The target is a DUF3846 domain-containing protein from Micrococcales, and the sequence used here may be just one domain of it. Its binding site is a largely helical, hydrophobic surface bordered by loops and arginines.

Target sequence: MKLMGIRATADGRADGVVVNVGTSVLAGLQAQIGCGVVDVVRLPNGIEAWVDDNGAYTAEVNPAATVAAVVLGRSRTADPLYGPVLFLSADRAGDVRSLSPDQYKAVTAAFEQAHAALERAEALSAALHQ

Starting minibinder, 64 residues: GFTKEQKQEIVDKLKEHTKDAPLTLAIFAAQDPSGDVDKILLDALEAFAPPEEAEKYKKILENN

A model of the two together, with the target as the first chain:
Amino acid sequence: MKLMGIRATADGRADGVVVNVGTSVLAGLQAQIGCGVVDVVRLPNGIEAWVDDNGAYTAEVNPAATVAAVVLGRSRTADPLYGPVLFLSADRAGDVRSLSPDQYKAVTAAFEQAHAALERAEALSAALHQ
Amino acid sequence: GFTKEQKQEIVDKLKEHTKDAPLTLAIFAAQDPSGDVDKILLDALEAFAPPEEAEKYKKILENN
């Protein structure tokens, strides 16, 4: 079985990916994130962000994914997301699913907004240092 | 509006109360499409700093 998602790396890229979950959903998630223990951040409208459970200790902050998650409805005071972040959907039973077309568009738009906001924050920081 | 010195003070306070002040500012900028720097700085400070520290800057902005 294959799931369609968006995988975001800490360098700011966010790309459509096919997650191979053949015999194990967990193994498919671990492979995409590159970790032994995964965790889920549940966002509004059935969107889920999958991360390394130990990412705060083992990986770098993912600034674009952190801001994008807030755009999608996460608390603006929540901890950052770290390392690769895999966006997928969940059904009402909590089973992992492909992003719907509308969810895929929402995640893509959230990353566009995140990049713009990061650019503004960097410009502010640069202006203050002068 | 805030002076450059006051903006720097607020950023320094955010560094004291957040893990990553530039990231925090990006989060708050993403939720304010107007791009009003003074509001972004004050909202972030109100969310993370002790109320008495944030109130100082809130009063400054209200009196301008």

The binder's second helix sets Leu23, Ala26 and Ile27 against a target patch that includes Pro63, Thr66, Val70 and Leu118. Its first and third helices meet the target around Leu124 and Leu128. All structures and binding effects here are computational predictions, with no experimental measurements behind them.

## p.Leu23His

Does the p.Leu23His variant bind more tightly or more loosely than the starting design? Far more loosely, according to the prediction. The binder's Leu23 nestles against target Pro63, Thr66 and Pro80, and with histidine there the binder has no reliably modelled position. A polar ring probably suits this mostly nonpolar spot poorly.

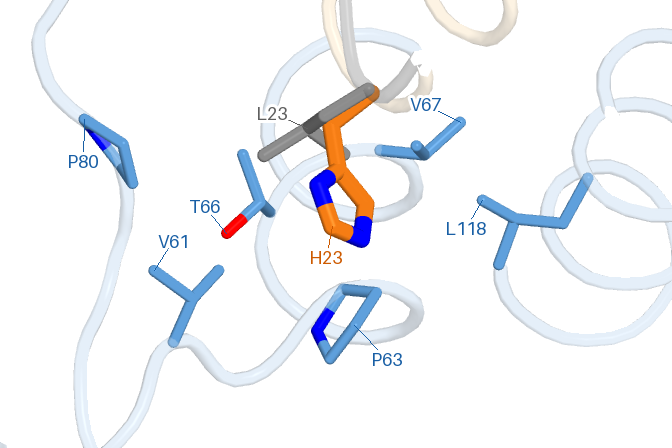
The p.Leu23His mutation, old side chain in gray and new in orange, with target residues including Pro63, Thr66 and Pro80 in blue. In every panel, a dashed line is a polar contact in that particular model; the discussion ignores those that don't recur across predictions.

## p.Leu23Tyr + p.Phe48His

How would binding shift with p.Leu23Tyr + p.Phe48His? It is predicted to weaken sharply. This variant replaces the same leucine along with the binder's Phe48, which touches target Thr77 from the third helix, and again no dependable complex emerges. Tyrosine may be too bulky at position 23, though either mutation could be responsible.

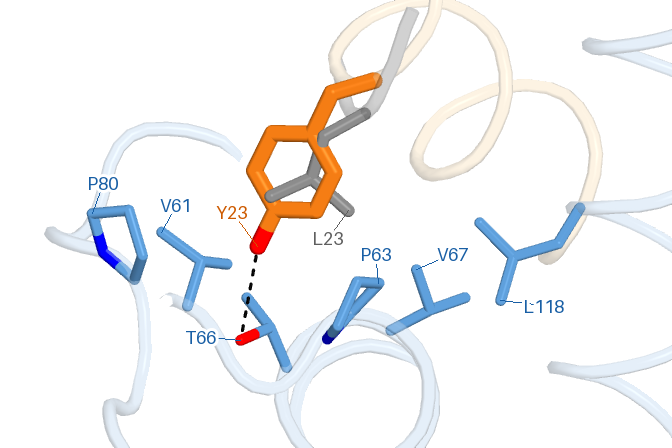
The p.Leu23Tyr mutation near target Pro63, Thr66 and Pro80.

## p.Asp32Asn

Does p.Asp32Asn give the target a stronger partner? Yes, a stronger one in the model, and this variant becomes the parent sequence, the design that further mutations build on. Binder loop residue 32 keeps its backbone hydrogen bond to target Arg120, while binder Ala29 gains contact with target Ala117. Removing a negative charge near an arginine is not an obvious gain, so the benefit may come from how the loop settles.

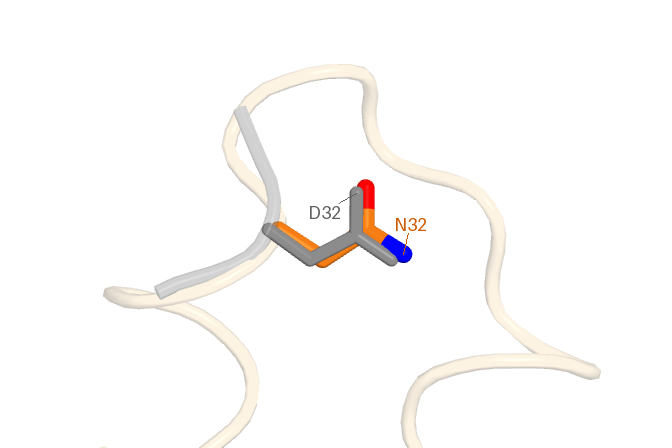
The p.Asp32Asn mutation, with no target residue close enough to draw.

## p.Phe28Arg

Does p.Phe28Arg hurt binding? Yes, predicted binding suffers badly. Phe28, on the binder's second helix, lies against target Arg76, and aromatic rings pair well with arginine's flat, charged end. The replacement puts two positive charges close together. Binder Asp43 gains a salt bridge to that target arginine, apparently too little compensation, and the bridge from binder Lys19 to target Asp79 is among the contacts lost.

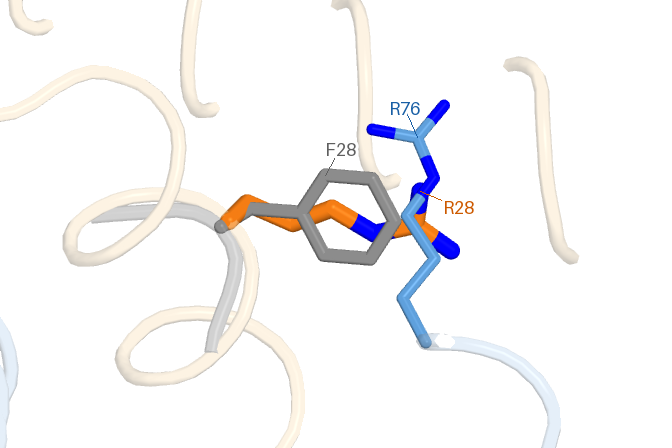
The p.Phe28Arg mutation beside target Arg76.

## p.Lys4Arg

Could p.Lys4Arg give the binder a tighter hold? No, the computed hold stays similar, and the parent sequence stands. In the binder's first helix, Lys4 touches target Leu128 and hydrogen bonds to the backbone of Gln130. Arginine instead bonds to the backbone of target Ala127 and rests against Gln130, which looks like an even trade.

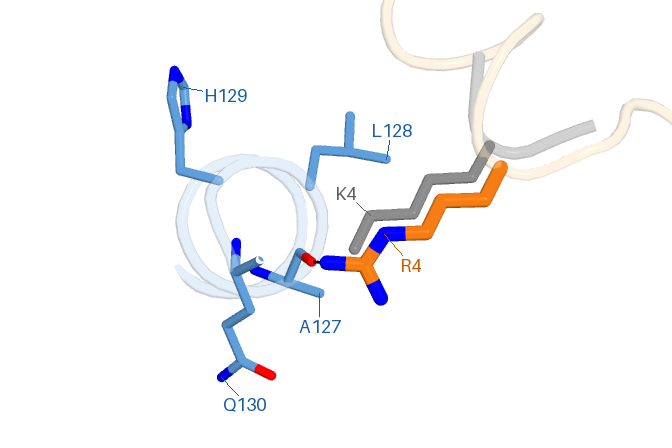
The p.Lys4Arg mutation with target Ala127 through Gln130.

## p.Ala21Phe + p.Phe48Tyr

Is p.Ala21Phe + p.Phe48Tyr an upgrade? Yes, a predicted upgrade, and both mutations join the parent sequence. Binder position 21 has no lasting target contact before or after, and Tyr48 touches target Thr77 as phenylalanine does.

The gains lie elsewhere: binder Leu25 meets target Ala121 and Ser125, and the backbone of binder Gly35 bonds to target Arg120. Other contacts go, including the binder's Lys19 salt bridge. The binder may sit a little differently, but neither mutation can take the credit alone.

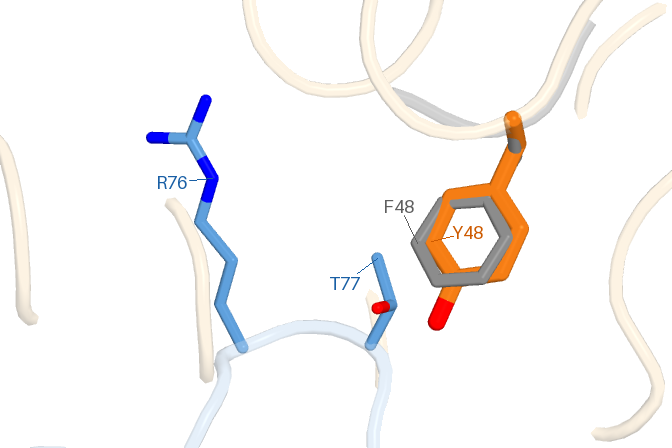
The p.Phe48Tyr mutation beside target Arg76 and Thr77.

## p.Ala26Val + p.Phe28Tyr

Does p.Ala26Val + p.Phe28Tyr bind more tightly or more loosely than the parent sequence? Much more loosely in the model, unfortunately. Binder Ala26 touches target Leu118, and valine also reaches Val67, Ala117 and Ala121. Binder Tyr28 stays against target Arg76, while binder Leu25 loses target Ser125. The added contacts may reflect crowding, although this variant cannot separate the two mutations.

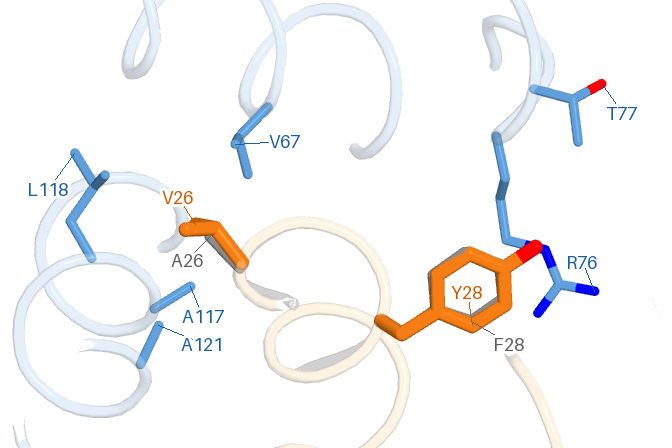
The p.Ala26Val + p.Phe28Tyr mutations among target Val67, Arg76, Ala117, Leu118 and Ala121.

## p.Val37Ile

How would binding shift if the binder took on p.Val37Ile? It is not expected to shift, so valine stays. From the third helix, isoleucine keeps the contact with target Leu124 and extends to Leu128. This hydrophobic surface seems to accept an extra carbon without rewarding it.

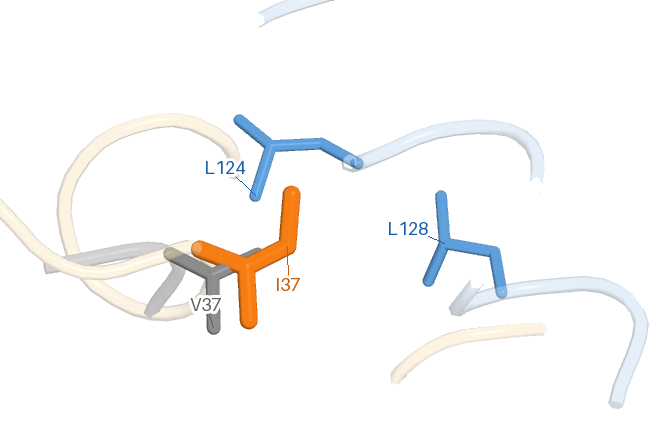
The p.Val37Ile mutation with target Leu124 and Leu128.

## p.Gln31Met + p.Tyr48Asp

Would p.Gln31Met + p.Tyr48Asp make a stronger partner for the target? No, the prediction is a weaker one. Methionine at binder position 31 touches target Val70 and Arg76, as glutamine does, but the binder's short, charged Asp48 no longer holds on to target Thr77. Losing that aromatic contact is a plausible cause, though the methionine may contribute.

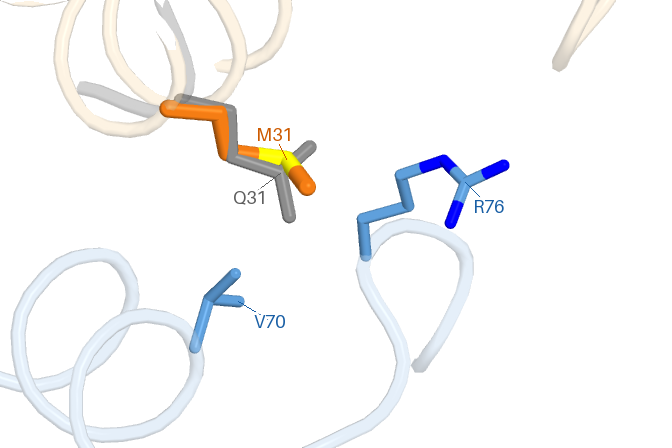
The p.Gln31Met mutation near target Val70 and Arg76.

## p.His17Val

Before p.His17Val goes on the order sheet, does it hurt binding? No, it is computed to be essentially neutral, and it is not carried forward. Neither side chain at this first-helix position consistently reaches the target. Elsewhere, binder Lys19 regains its salt bridge to target Asp79, while binder Gln31 slips off target Val70.

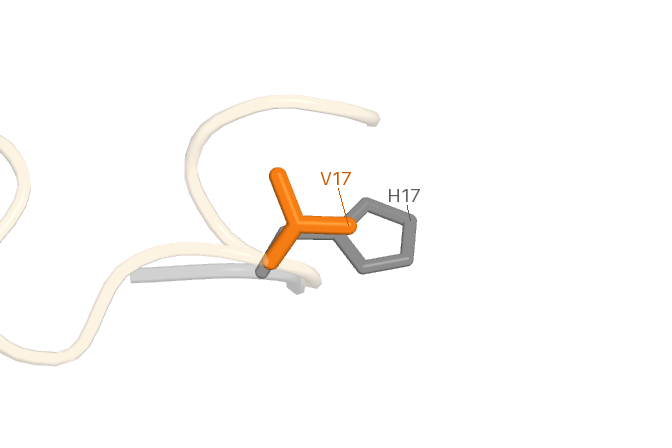
The p.His17Val mutation, with no target residue near enough to show.

## p.Ile27Met + p.Leu41Trp

Could p.Ile27Met + p.Leu41Trp tighten the hold? No, the modelled hold is far looser. Binder Met27 keeps isoleucine's contacts with target Val70 and Arg76 and adds Thr66, while binder Trp41 touches target Leu128 as leucine does. Binder Leu25 trades target Ser125 for Leu124. The contacts alone don't explain so large a drop, though either new shape might strain the fit.

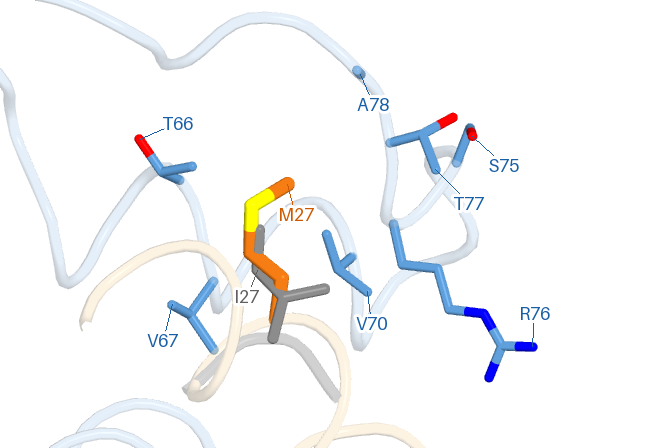
The p.Ile27Met mutation among target Thr66, Val67, Val70 and Arg76.

## p.Phe28Met

Is p.Phe28Met an upgrade? No, a predicted downgrade. Methionine still lies against target Arg76, and binder Ala47 and Tyr48 even gain contacts with that residue. A flexible chain is probably a poorer partner for the arginine than phenylalanine's flat ring.

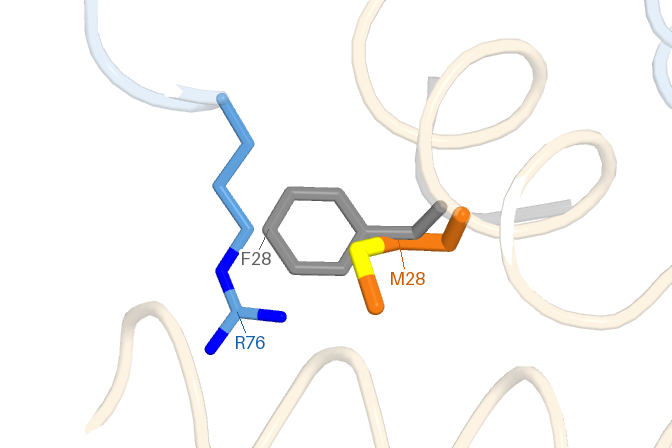
The p.Phe28Met mutation next to target Arg76.

## p.Ile27Tyr + p.Ala29Glu

Is binding tighter or looser with p.Ile27Tyr + p.Ala29Glu? Far looser, the model predicts. Binder Tyr27 adds target Thr66 and Val67 to its contacts. Binder Glu29 forms a salt bridge with target Arg120, which alanine only grazes. However, binder Asn32 and Gly35 lose their backbone hydrogen bonds to that arginine. The new bridge may displace the loop, the tyrosine may crowd its patch, or both.

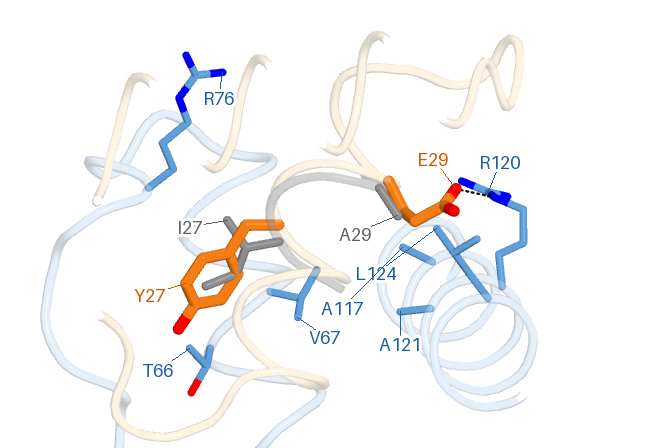
The p.Ile27Tyr + p.Ala29Glu mutations with target Thr66, Val67, Arg76 and Arg120.

## p.Phe28Tyr

How would binding respond to p.Phe28Tyr alone? It is expected to weaken. The ring still meets target Arg76, but binder Gln31 loses target Val70, so the added hydroxyl may disturb local packing. The drop is smaller than with p.Ala26Val + p.Phe28Tyr on the same parent sequence, which suggests that the valine carries a cost too.

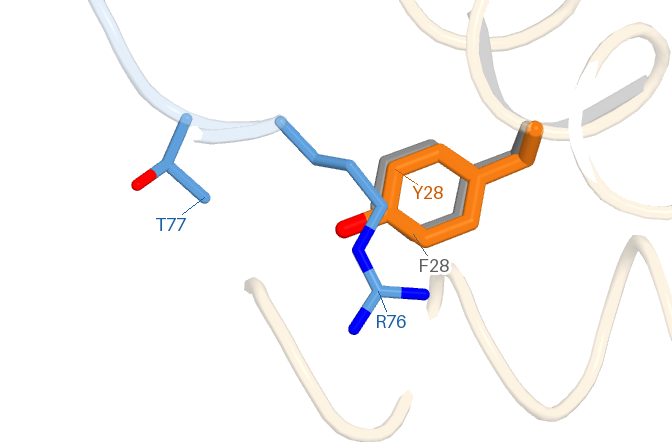
The p.Phe28Tyr mutation beside target Arg76 and Thr77.

## p.Gln31Asn + p.Lys59Arg

Does p.Gln31Asn + p.Lys59Arg offer the target a stronger partner? No, an equivalent one by prediction, and neither mutation is kept. The binder's shorter Asn31 retains target Arg76 but lets go of Val70. Position 59, on the binder's fourth helix, makes no stable target contact either way.

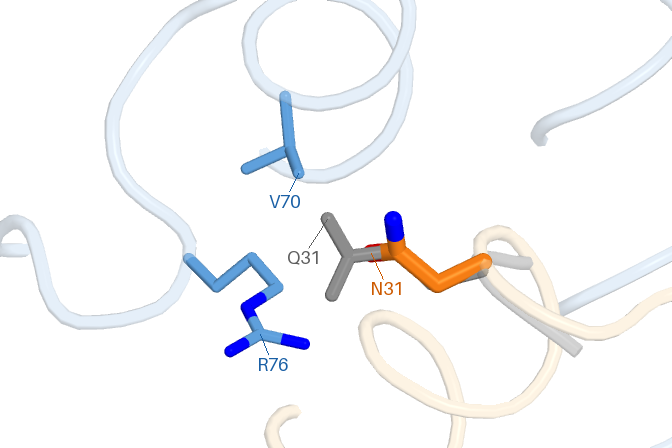
The p.Gln31Asn mutation with target Val70 and Arg76.

## p.Leu41Ile

Does p.Leu41Ile do any harm? No, its predicted effect is essentially neutral, and leucine stays. Both side chains reach target Leu128 from the third helix, and binder Val11 now touches that residue too. This spot appears to tolerate a change in branching at the same size.

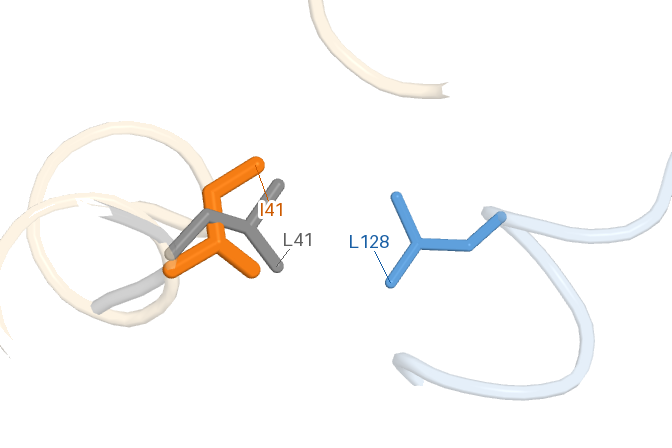
The p.Leu41Ile mutation beside target Leu128.

## p.Gln6Glu

Could p.Gln6Glu give a tighter hold? No, the modelled hold stays similar, leaving the parent sequence unchanged. Neither residue at this first-helix position steadily engages the target, so the new charge probably has little to act on.

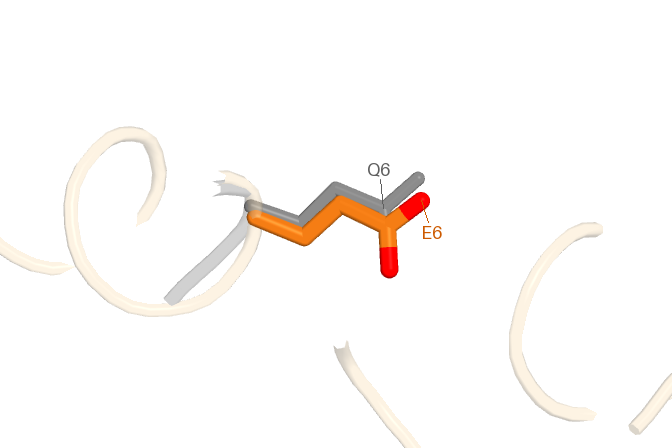
The p.Gln6Glu mutation, with no target residue within drawing range.

## p.Lys4Glu

Is p.Lys4Glu an upgrade? Yes, a computed upgrade, and it enters the parent sequence. Binder Lys4 hydrogen bonds to the backbone of target Gln130, whereas glutamate makes no lasting contact. Other binder residues take over: Gln8 and Lys15 hydrogen bond to Gln130, and Val11 rests against it. Reversing the charge, which arginine preserves, may let the target's tail settle farther along the first helix.

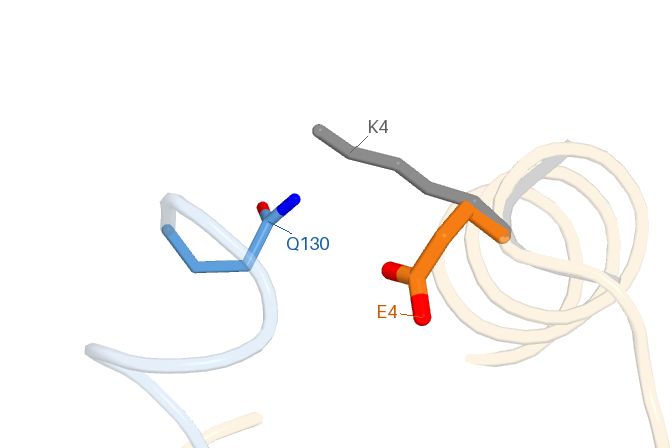
The p.Lys4Glu mutation near target Gln130.

## p.Ile27Leu

Does the p.Ile27Leu variant bind more tightly or more loosely? It is predicted to bind far more loosely. Leucine keeps target Val70 but trades Arg76 for Thr66 and Val67. Farther away, binder Gln8 and Val11 lose target Gln130, and binder Leu25 loses target Ser125. Since the side chains are the same size, isoleucine's shape probably helps seat the whole binder.

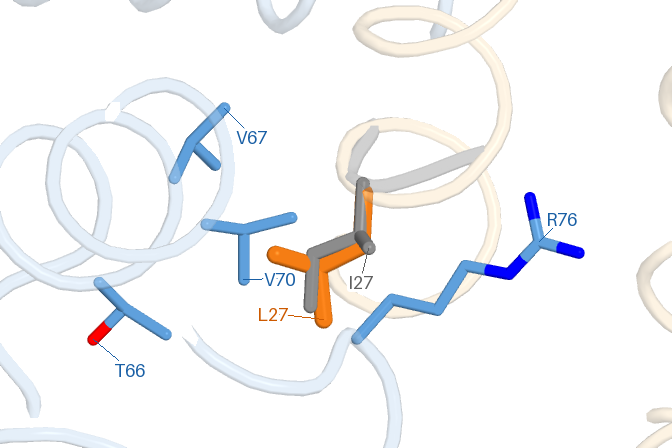
The p.Ile27Leu mutation among target Thr66, Val67, Val70 and Arg76.

## What this target wants

The best design carries p.Lys4Glu + p.Ala21Phe + p.Asp32Asn + p.Phe48Tyr and is predicted, with a confidently modelled interface, to bind far better than the start.

Final sequence: GFTEEQKQEIVDKLKEHTKDFPLTLAIFAAQNPSGDVDKILLDALEAYAPPEEAEKYKKILENN

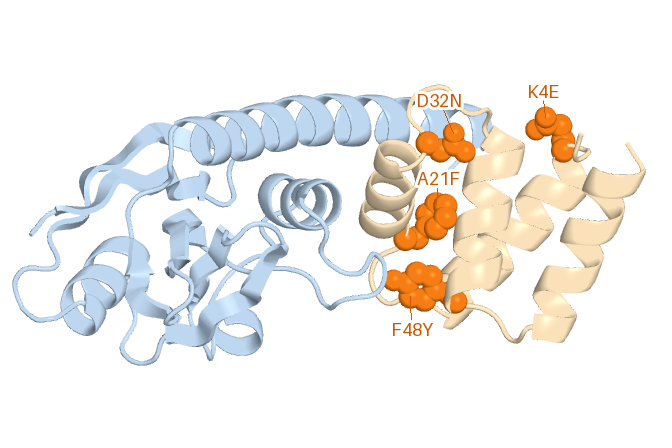
The final complex, target in pale blue and binder in pale orange, with side chains that differ from the start as orange spheres.

The predictions favor preserving the contact face of the binder's second helix. That means leucine at 23 against target Pro63, Thr66 and Pro80, a small alanine at 26 against target Leu118, isoleucine at 27 against target Val70 and Arg76, and phenylalanine at 28 against that same arginine.

Around this core, they favor binder Leu25 on target Ala121 and Ser125, a loop that offers its backbone to target Arg120, and probably an aromatic residue at binder position 48 for target Thr77. Medium-sized aliphatic side chains at binder positions 37 and 41 suit target Leu124 and Leu128. With glutamate at binder position 4, the binder's Gln8, Val11 and Lys15 hold target Gln130.

The predictions argue against polar rings at binder position 23, extra bulk at 26, a changed shape at 27 and positive charge at 28. The modelled gains come from mutations around the edges of the interface, while variants that add contacts at its center repeatedly fare worse.